# Side-chain changes in a minibinder against an Aquificota RCK C-terminal domain-containing protein

The target was an RCK C-terminal domain-containing protein from Aquificota.

Target sequence: MKRVGATEVVPQDVIGATRMASYIIHPAVVNFLDLLQHSGDFALKLEEVVVPEDSHFCGRILKEIKIPSKTGAIVIGIKRKDGEFIISPTSSQMILPGDILIVLGTKENIEKLKEYIKESQKVEK

Starting binder sequence: GSSEIDEDFEEILKIIKNIALQFLEIFIDEENEEIPPPEKSTSLQDIIDILKKSKNPKAAPFAPQLASLVPKAEELVSRLS

Modelled complex:
Amino acid sequence: MKRVGATEVVPQDVIGATRMASYIIHPAVVNFLDLLQHSGDFALKLEEVVVPEDSHFCGRILKEIKIPSKTGAIVIGIKRKDGEFIISPTSSQMILPGDILIVLGTKENIEKLKEYIKESQKVEK
Amino acid sequence: GSSEIDEDFEEILKIIKNIALQFLEIFIDEENEEIPPPEKSTSLQDIIDILKKSKNPKAAPFAPQLASLVPKAEELVSRLS
């Protein structure tokens, strides 16, 4: 027997904040990232972007990849495959296979990042 | 206590600064400006000042939006303590 009109309620902002909480041990940081998502001044979203094992990102540092200038997306953090979370990575931070990038950006910025991360290395030449 | 507020606020300031540096990269790159990349020791206020002087017309209006994150973060930390 199925319920009509109210099967389940899933707060969208809670989903994003809940994922970040599982990676971060610092509650103030989680609440600040939630504030950024709800701020109308920036119109930005937090999203997780998986780095494919064969991505041209792997083995490079953020300075070389230039995610902000290439895509408009901002890197907030990196979740390592082993579960370590790196908040506010520096430009010297290396991307590894299986990393999950925590990014801030418009829908368009994040879509560009997903394309850029999957591009073949021929484009870089 | 106030030391807990200082630690939490300091952590959030690092996040704000990291965001600021990446926006600076976006705005400088769009205009092909020849500005040396800011060092890790560069303060948030220094980044804001660079944004105000950038040739990119989007950068100067962004500077006060970035600066406004500081009092918002301070208020947030105070409510959590």

Nothing was measured: every structure and outcome described here was a computational prediction.

## Candidate 1: D to V at position 8, N to A at position 18

According to the structural model, these changes decreased binding, and the starting sequence remained the working design. In the binder's first helix, D8 had touched target A28, while N18 had hydrogen-bonded to the backbone of target P89. Alanine cannot make that side-chain bond, but the candidate could not be placed reliably, leaving the cause uncertain.

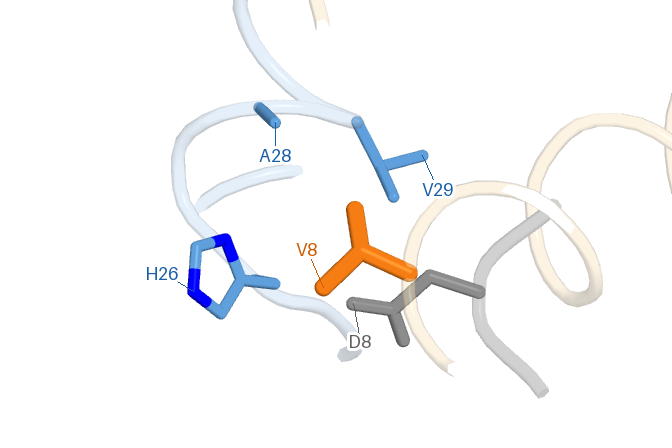
D to V at position 8, with the old side chain gray, the new one orange, and target H26, A28 and V29 blue. These views use one predicted model apiece and draw its polar contacts as dashes; the text follows the consensus of the predictions, so the two can differ.

## Candidate 2: E to L at position 11, D to Q at position 29

With this pair introduced, the predicted verdict for binding was essentially no change. Binder L11 kept target V29 and added H26, while binder Q29 met target S69 as the aspartate had. Contacts lost by binder I15 and N18 may have offset the gain. Neither change was kept.

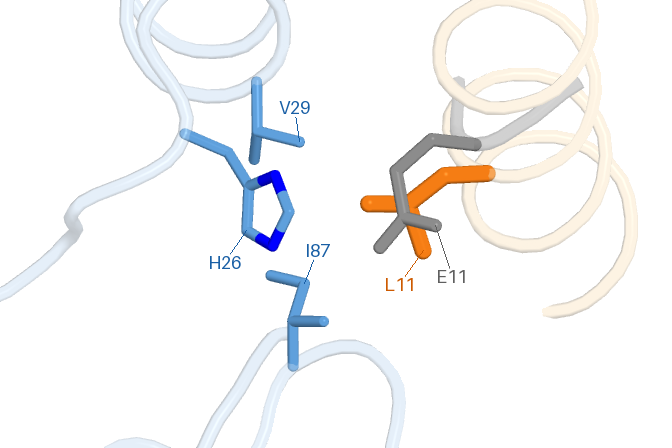
E to L at position 11, beside target H26, V29 and I87.

## Candidate 3: Q to L at position 22, I to N at position 26

Predicted binding deteriorated sharply after these changes, which were discarded. Binder Q22 had lain against target P68, I74 and V75, hydrogen-bonding to the V75 backbone, and binder I26 had covered target P68 and G72. No dependable bound arrangement emerged, plausibly because leucine removed a bonding group while asparagine made a nonpolar contact polar.

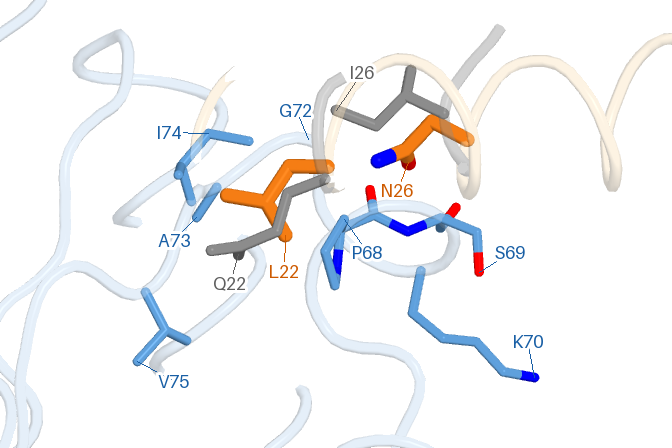
Q to L at position 22 and I to N at position 26, overlaid on the earlier pose near target P68, G72 and V75.

## Candidate 4: I to G at position 15, F to K at position 62

The binder carrying this pair was predicted to fall far short of the working design and was dropped. Its I15 had engaged target V29, F32 and I87, and its F62, in the third helix, had met target F42. Glycine removes the side chain and tends to loosen helices, which could explain why no convincing complex formed, although neither change was tested alone.

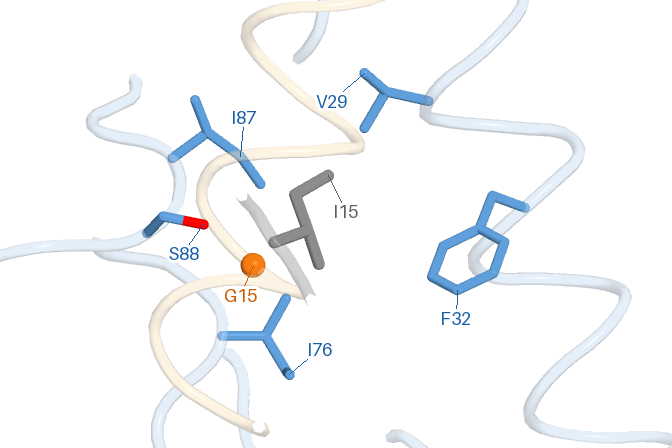
I to G at position 15, overlaid on the earlier pose near target V29, F32 and I87.

## Candidate 5: D to S at position 8, A to R at position 73

The model indicated that these changes decreased binding, and neither was retained. Binder position 8 left target A28 and only grazed H26. Binder A73 had rested on target F32, whereas arginine found no lasting partner, perhaps being too large and polar for that spot. Binder E25 also lost its hydrogen bond to target S69.

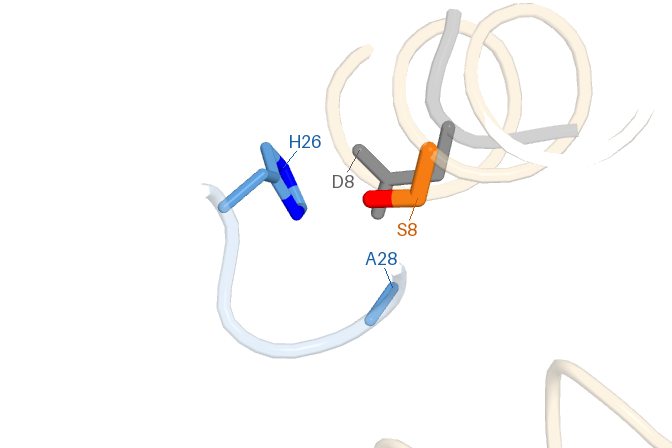
D to S at position 8, beside target H26 and A28.

## Candidate 6: E to L at position 11, I to V at position 26

The computed verdict on this combination was little change in binding, so the working design stood. Binder L11 again added target H26, while the shorter V26 kept target P68 but lost G72. The gain and loss may have cancelled.

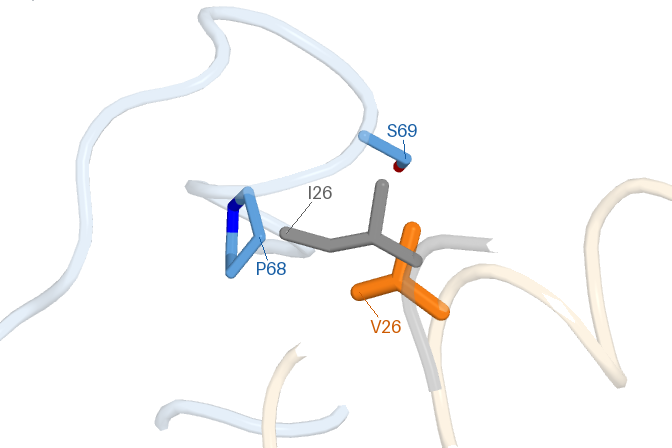
I to V at position 26 near target P68 and S69, with the old binder overlaid on the new pose.

## Candidate 7: D to Q at position 8, E to I at position 11

Predicted binding improved after these changes, and both entered the working design. Binder Q8, longer than aspartate and neutral, reached target H26 and hydrogen-bonded to the A28 backbone. Binder I11 kept target V29 and added H26. Nearby, binder I12 gained target V29, while binder I15 traded target V29 and F32 for L33. This largely nonpolar patch seemed to suit the new pair better than two acids.

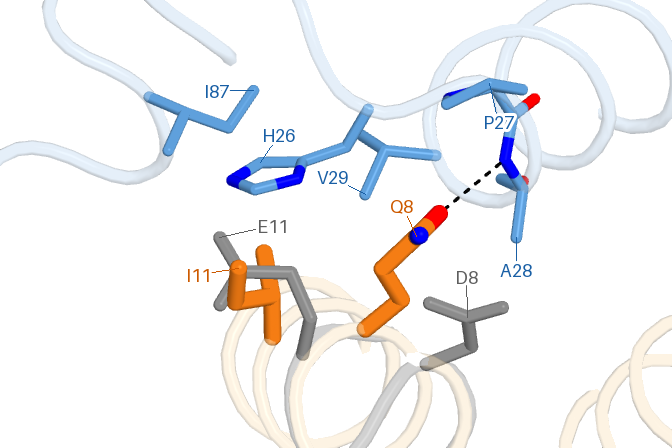
D to Q at position 8 and E to I at position 11, beside target H26, A28 and V29.

## Candidate 8: Q to F at position 65, L to K at position 80

The binder with this pair underperformed the working design in the prediction and was set aside. Its position 65 kept target F42 but exchanged D41 for G40. Its L80 had touched target A28, whereas lysine made no stable contact, suggesting that charge was a poor substitute for nonpolar packing there.

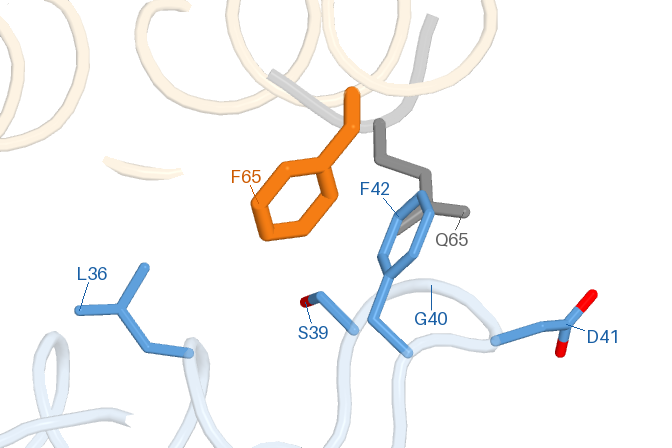
Q to F at position 65, beside target G40, D41 and F42.

## Candidate 9: Q to L at position 8, I to Y at position 15

According to the model, these changes greatly decreased binding, and both were rejected. Leucine could not reproduce the bond from binder Q8 to target A28, and tyrosine may have been too bulky where binder I15 had met target L33 and I87. Without a reliable placement, both explanations remained tentative.

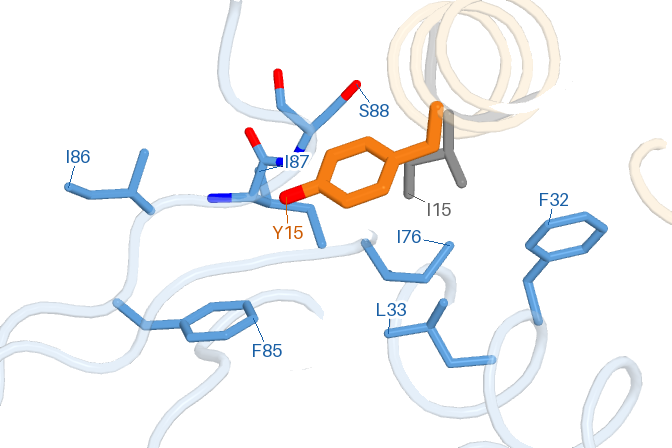
I to Y at position 15, overlaid on the earlier pose near target F32, L33 and I87.

## Candidate 10: Q to Y at position 8, F to M at position 23

With these changes introduced, the predicted verdict was severe impairment, and neither was kept. Binder Y8 still touched target H26 and A28 but lacked the backbone hydrogen bond. Binder M23 met target F42 and I74, as phenylalanine had. The missing bond may have mattered, along with contacts lost by binder I15, F62 and L76.

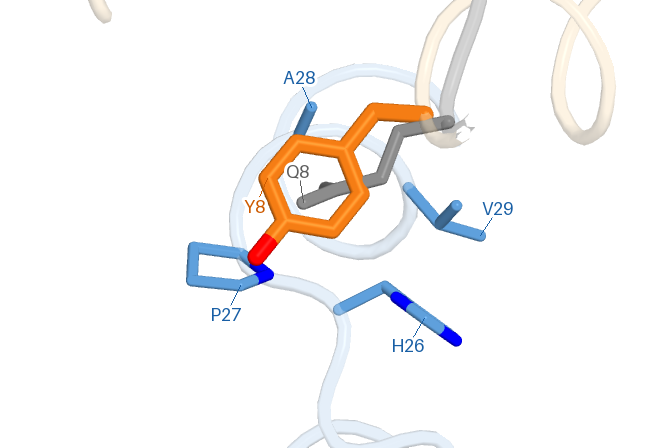
Q to Y at position 8, beside target H26 and A28.

## Candidate 11: K to E at position 14, I to V at position 15

Modelled binding deteriorated greatly after this pair, which was discarded. Binder position 14 only brushed target S88 with either charge. Binder V15, one carbon smaller than isoleucine, kept target I87 but lost L33, and binder Q8, I26 and L76 each shed a contact. This suggested a close size requirement at position 15, although the charge reversal could have contributed.

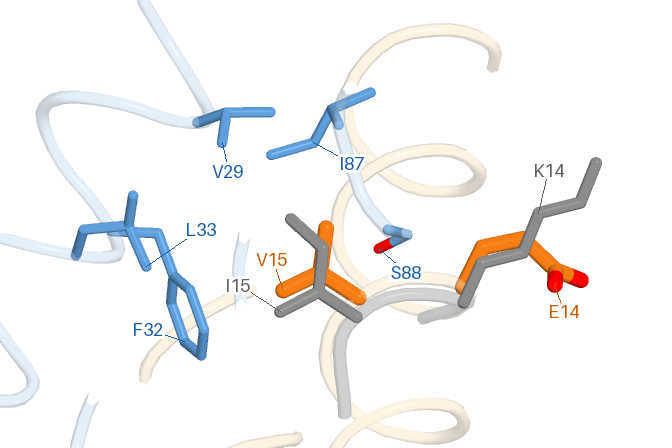
I to V at position 15 and K to E at position 14, beside target L33, I87 and S88.

## Candidate 12: Q to Y at position 65, L to M at position 80

The binder with these changes was predicted to outbind the working design and replaced it. Its Q65 had touched target D41 and F42; tyrosine lay against target S39, F42 and L44 and hydrogen-bonded to the L36 backbone. Binder M80 kept target A28 and added P27, while binder K72 gained a hydrogen bond to target S39. A ring with a polar tip and a flexible nonpolar chain may both have helped.

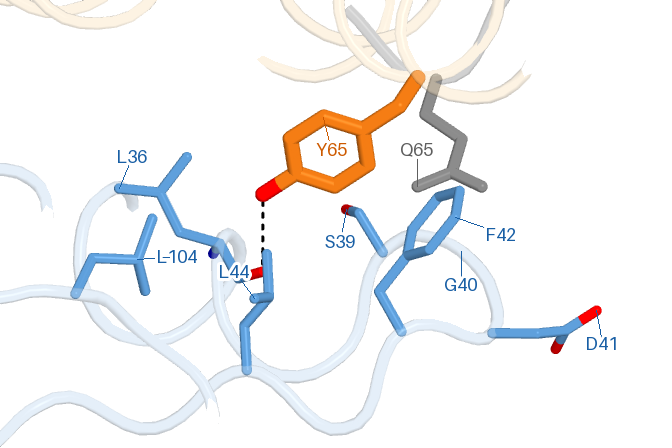
Q to Y at position 65, beside target L36, S39, F42 and L44.

## Candidate 13: Q to R at position 22, E to S at position 25

In the model, this pair strongly decreased binding, and it was not adopted. Binder R22 hydrogen-bonded to target N109 and the G72 backbone but gave up P68 and V75. Binder S25 lost glutamate's hold on target P68 and S69, and binder N18 lost its bond to target P89. The new bonds apparently did not compensate.

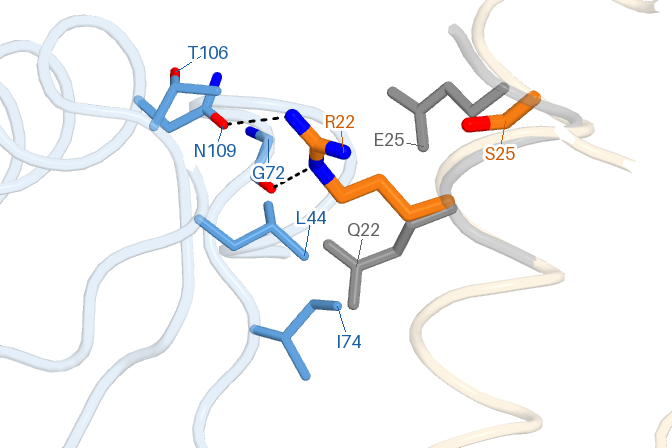
Q to R at position 22 and E to S at position 25 near target G72, I74 and N109, with the old binder overlaid on the new pose.

## Candidate 14: I to M at position 11, Y to W at position 65

The predicted verdict for these changes was no appreciable difference, so the working design stayed. Binder M11 kept target H26 and V29 but lost I87. Binder W65 retained target F42 and L44 and hydrogen-bonded to S39 instead of L36, suggesting that another aromatic hydrogen-bond donor could serve here.

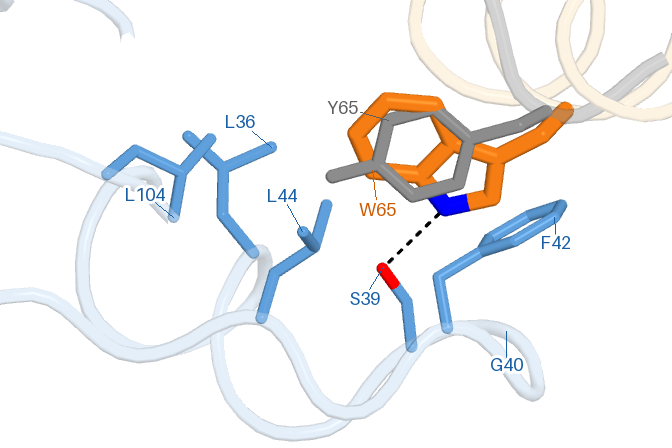
Y to W at position 65, beside target L36, S39, F42 and L44.

## Candidate 15: Q to M at position 22, E to K at position 25

Computed binding deteriorated steeply after these changes, and both were dropped. No trustworthy placement was found. Methionine lacked the amide that had bonded to target V75, and lysine reversed the charge beside target S69; either could have unsettled this end of the helix.

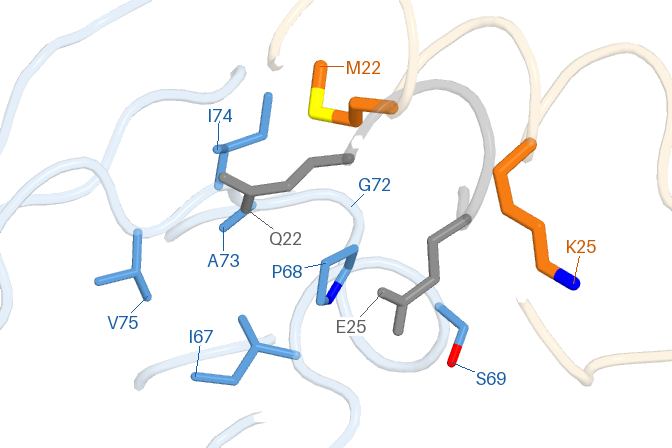
Q to M at position 22 and E to K at position 25, with target P68, S69 and V75.

## Candidate 16: Q to L at position 8, I to V at position 26

The binder with this pair was predicted to underperform the working design and was not kept. Its L8 touched target Y23 and H26 but lost A28 and the backbone bond, while its V26 no longer reached target I74. Binder E25 also lost its bond to target S69. Valine's tolerance in candidate 6 pointed tentatively to position 8.

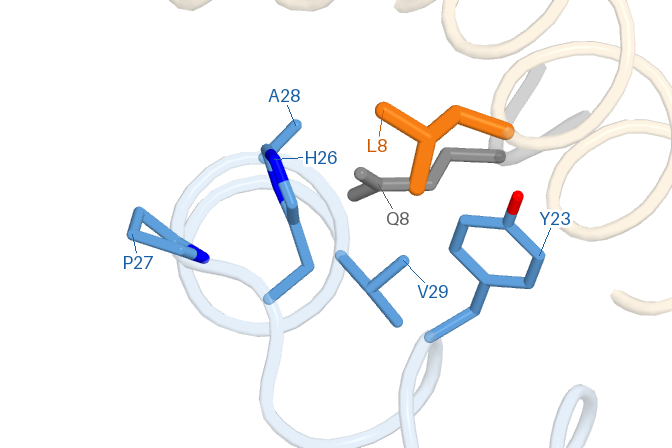
Q to L at position 8, beside target Y23, H26 and A28.

## Candidate 17: F to R at position 62, L to I at position 76

According to the structural model, these changes increased binding, and both were carried forward. Binder R62 preserved the contact with target F42, whose aromatic face may suit arginine's flat, charged group. Binder I76 kept target N31 and F32 and added A28. However, binder Y65 lost its bond to target L36 while gaining D41, so the contacts only partly explained the improvement.

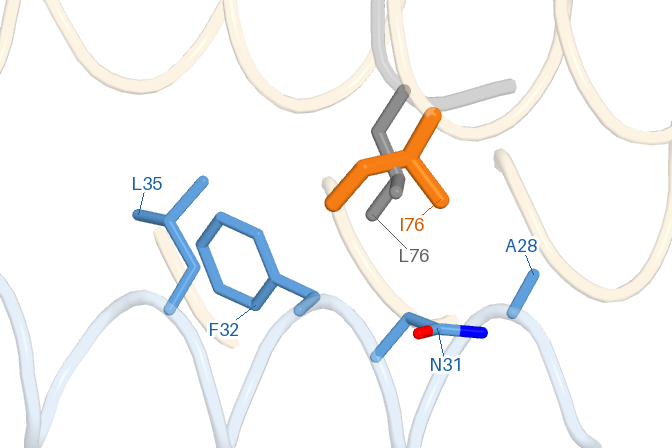
L to I at position 76, beside target A28, N31 and F32.

## The resulting design

Candidate 17 was the best overall, with predicted binding far better than at the start. It carried six changes, giving binder Q8, I11, R62, Y65, I76 and M80.

Final binder sequence: GSSEIDEQFEIILKIIKNIALQFLEIFIDEENEEIPPPEKSTSLQDIIDILKKSKNPKAAPRAPYLASLVPKAEEIVSRMS

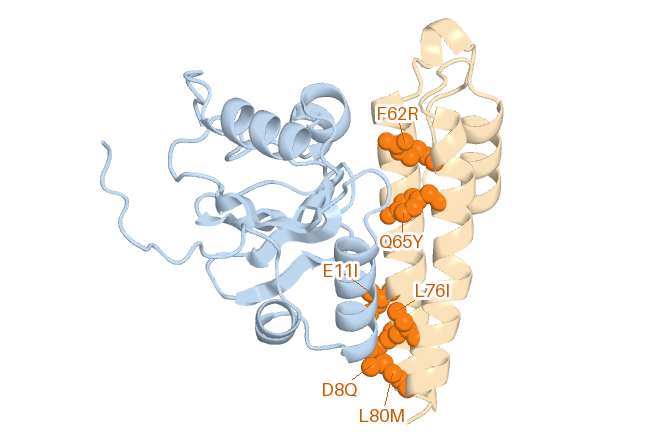
The final complex, with the target pale blue, the binder pale orange and the changed side chains as orange spheres.

## What this target wants from a binder

Along the binder's first helix, the predictions favored nonpolar packing flanked by well-placed hydrogen bonds. Isoleucines at positions 11, 12, 15, 16 and 19 covered the target surface around V29, F32, L33, I76 and I87. Glutamines at 8 and 22 bonded to the target backbone at A28 and V75, and glutamate at 25 bonded to target S69, beside a branched nonpolar residue at binder position 26.

On the third helix, they favored tyrosine or tryptophan at 65 and accepted arginine or phenylalanine at 62, both facing target F42. Nonpolar binder L69, A73, I76 and M80 completed the packing around target F32 and A28.

Because changes came in pairs, individual preferences remained inferences. The predictions argued against resizing binder I15, replacing Q8, Q22 or E25, and putting long charged side chains at positions 73 or 80.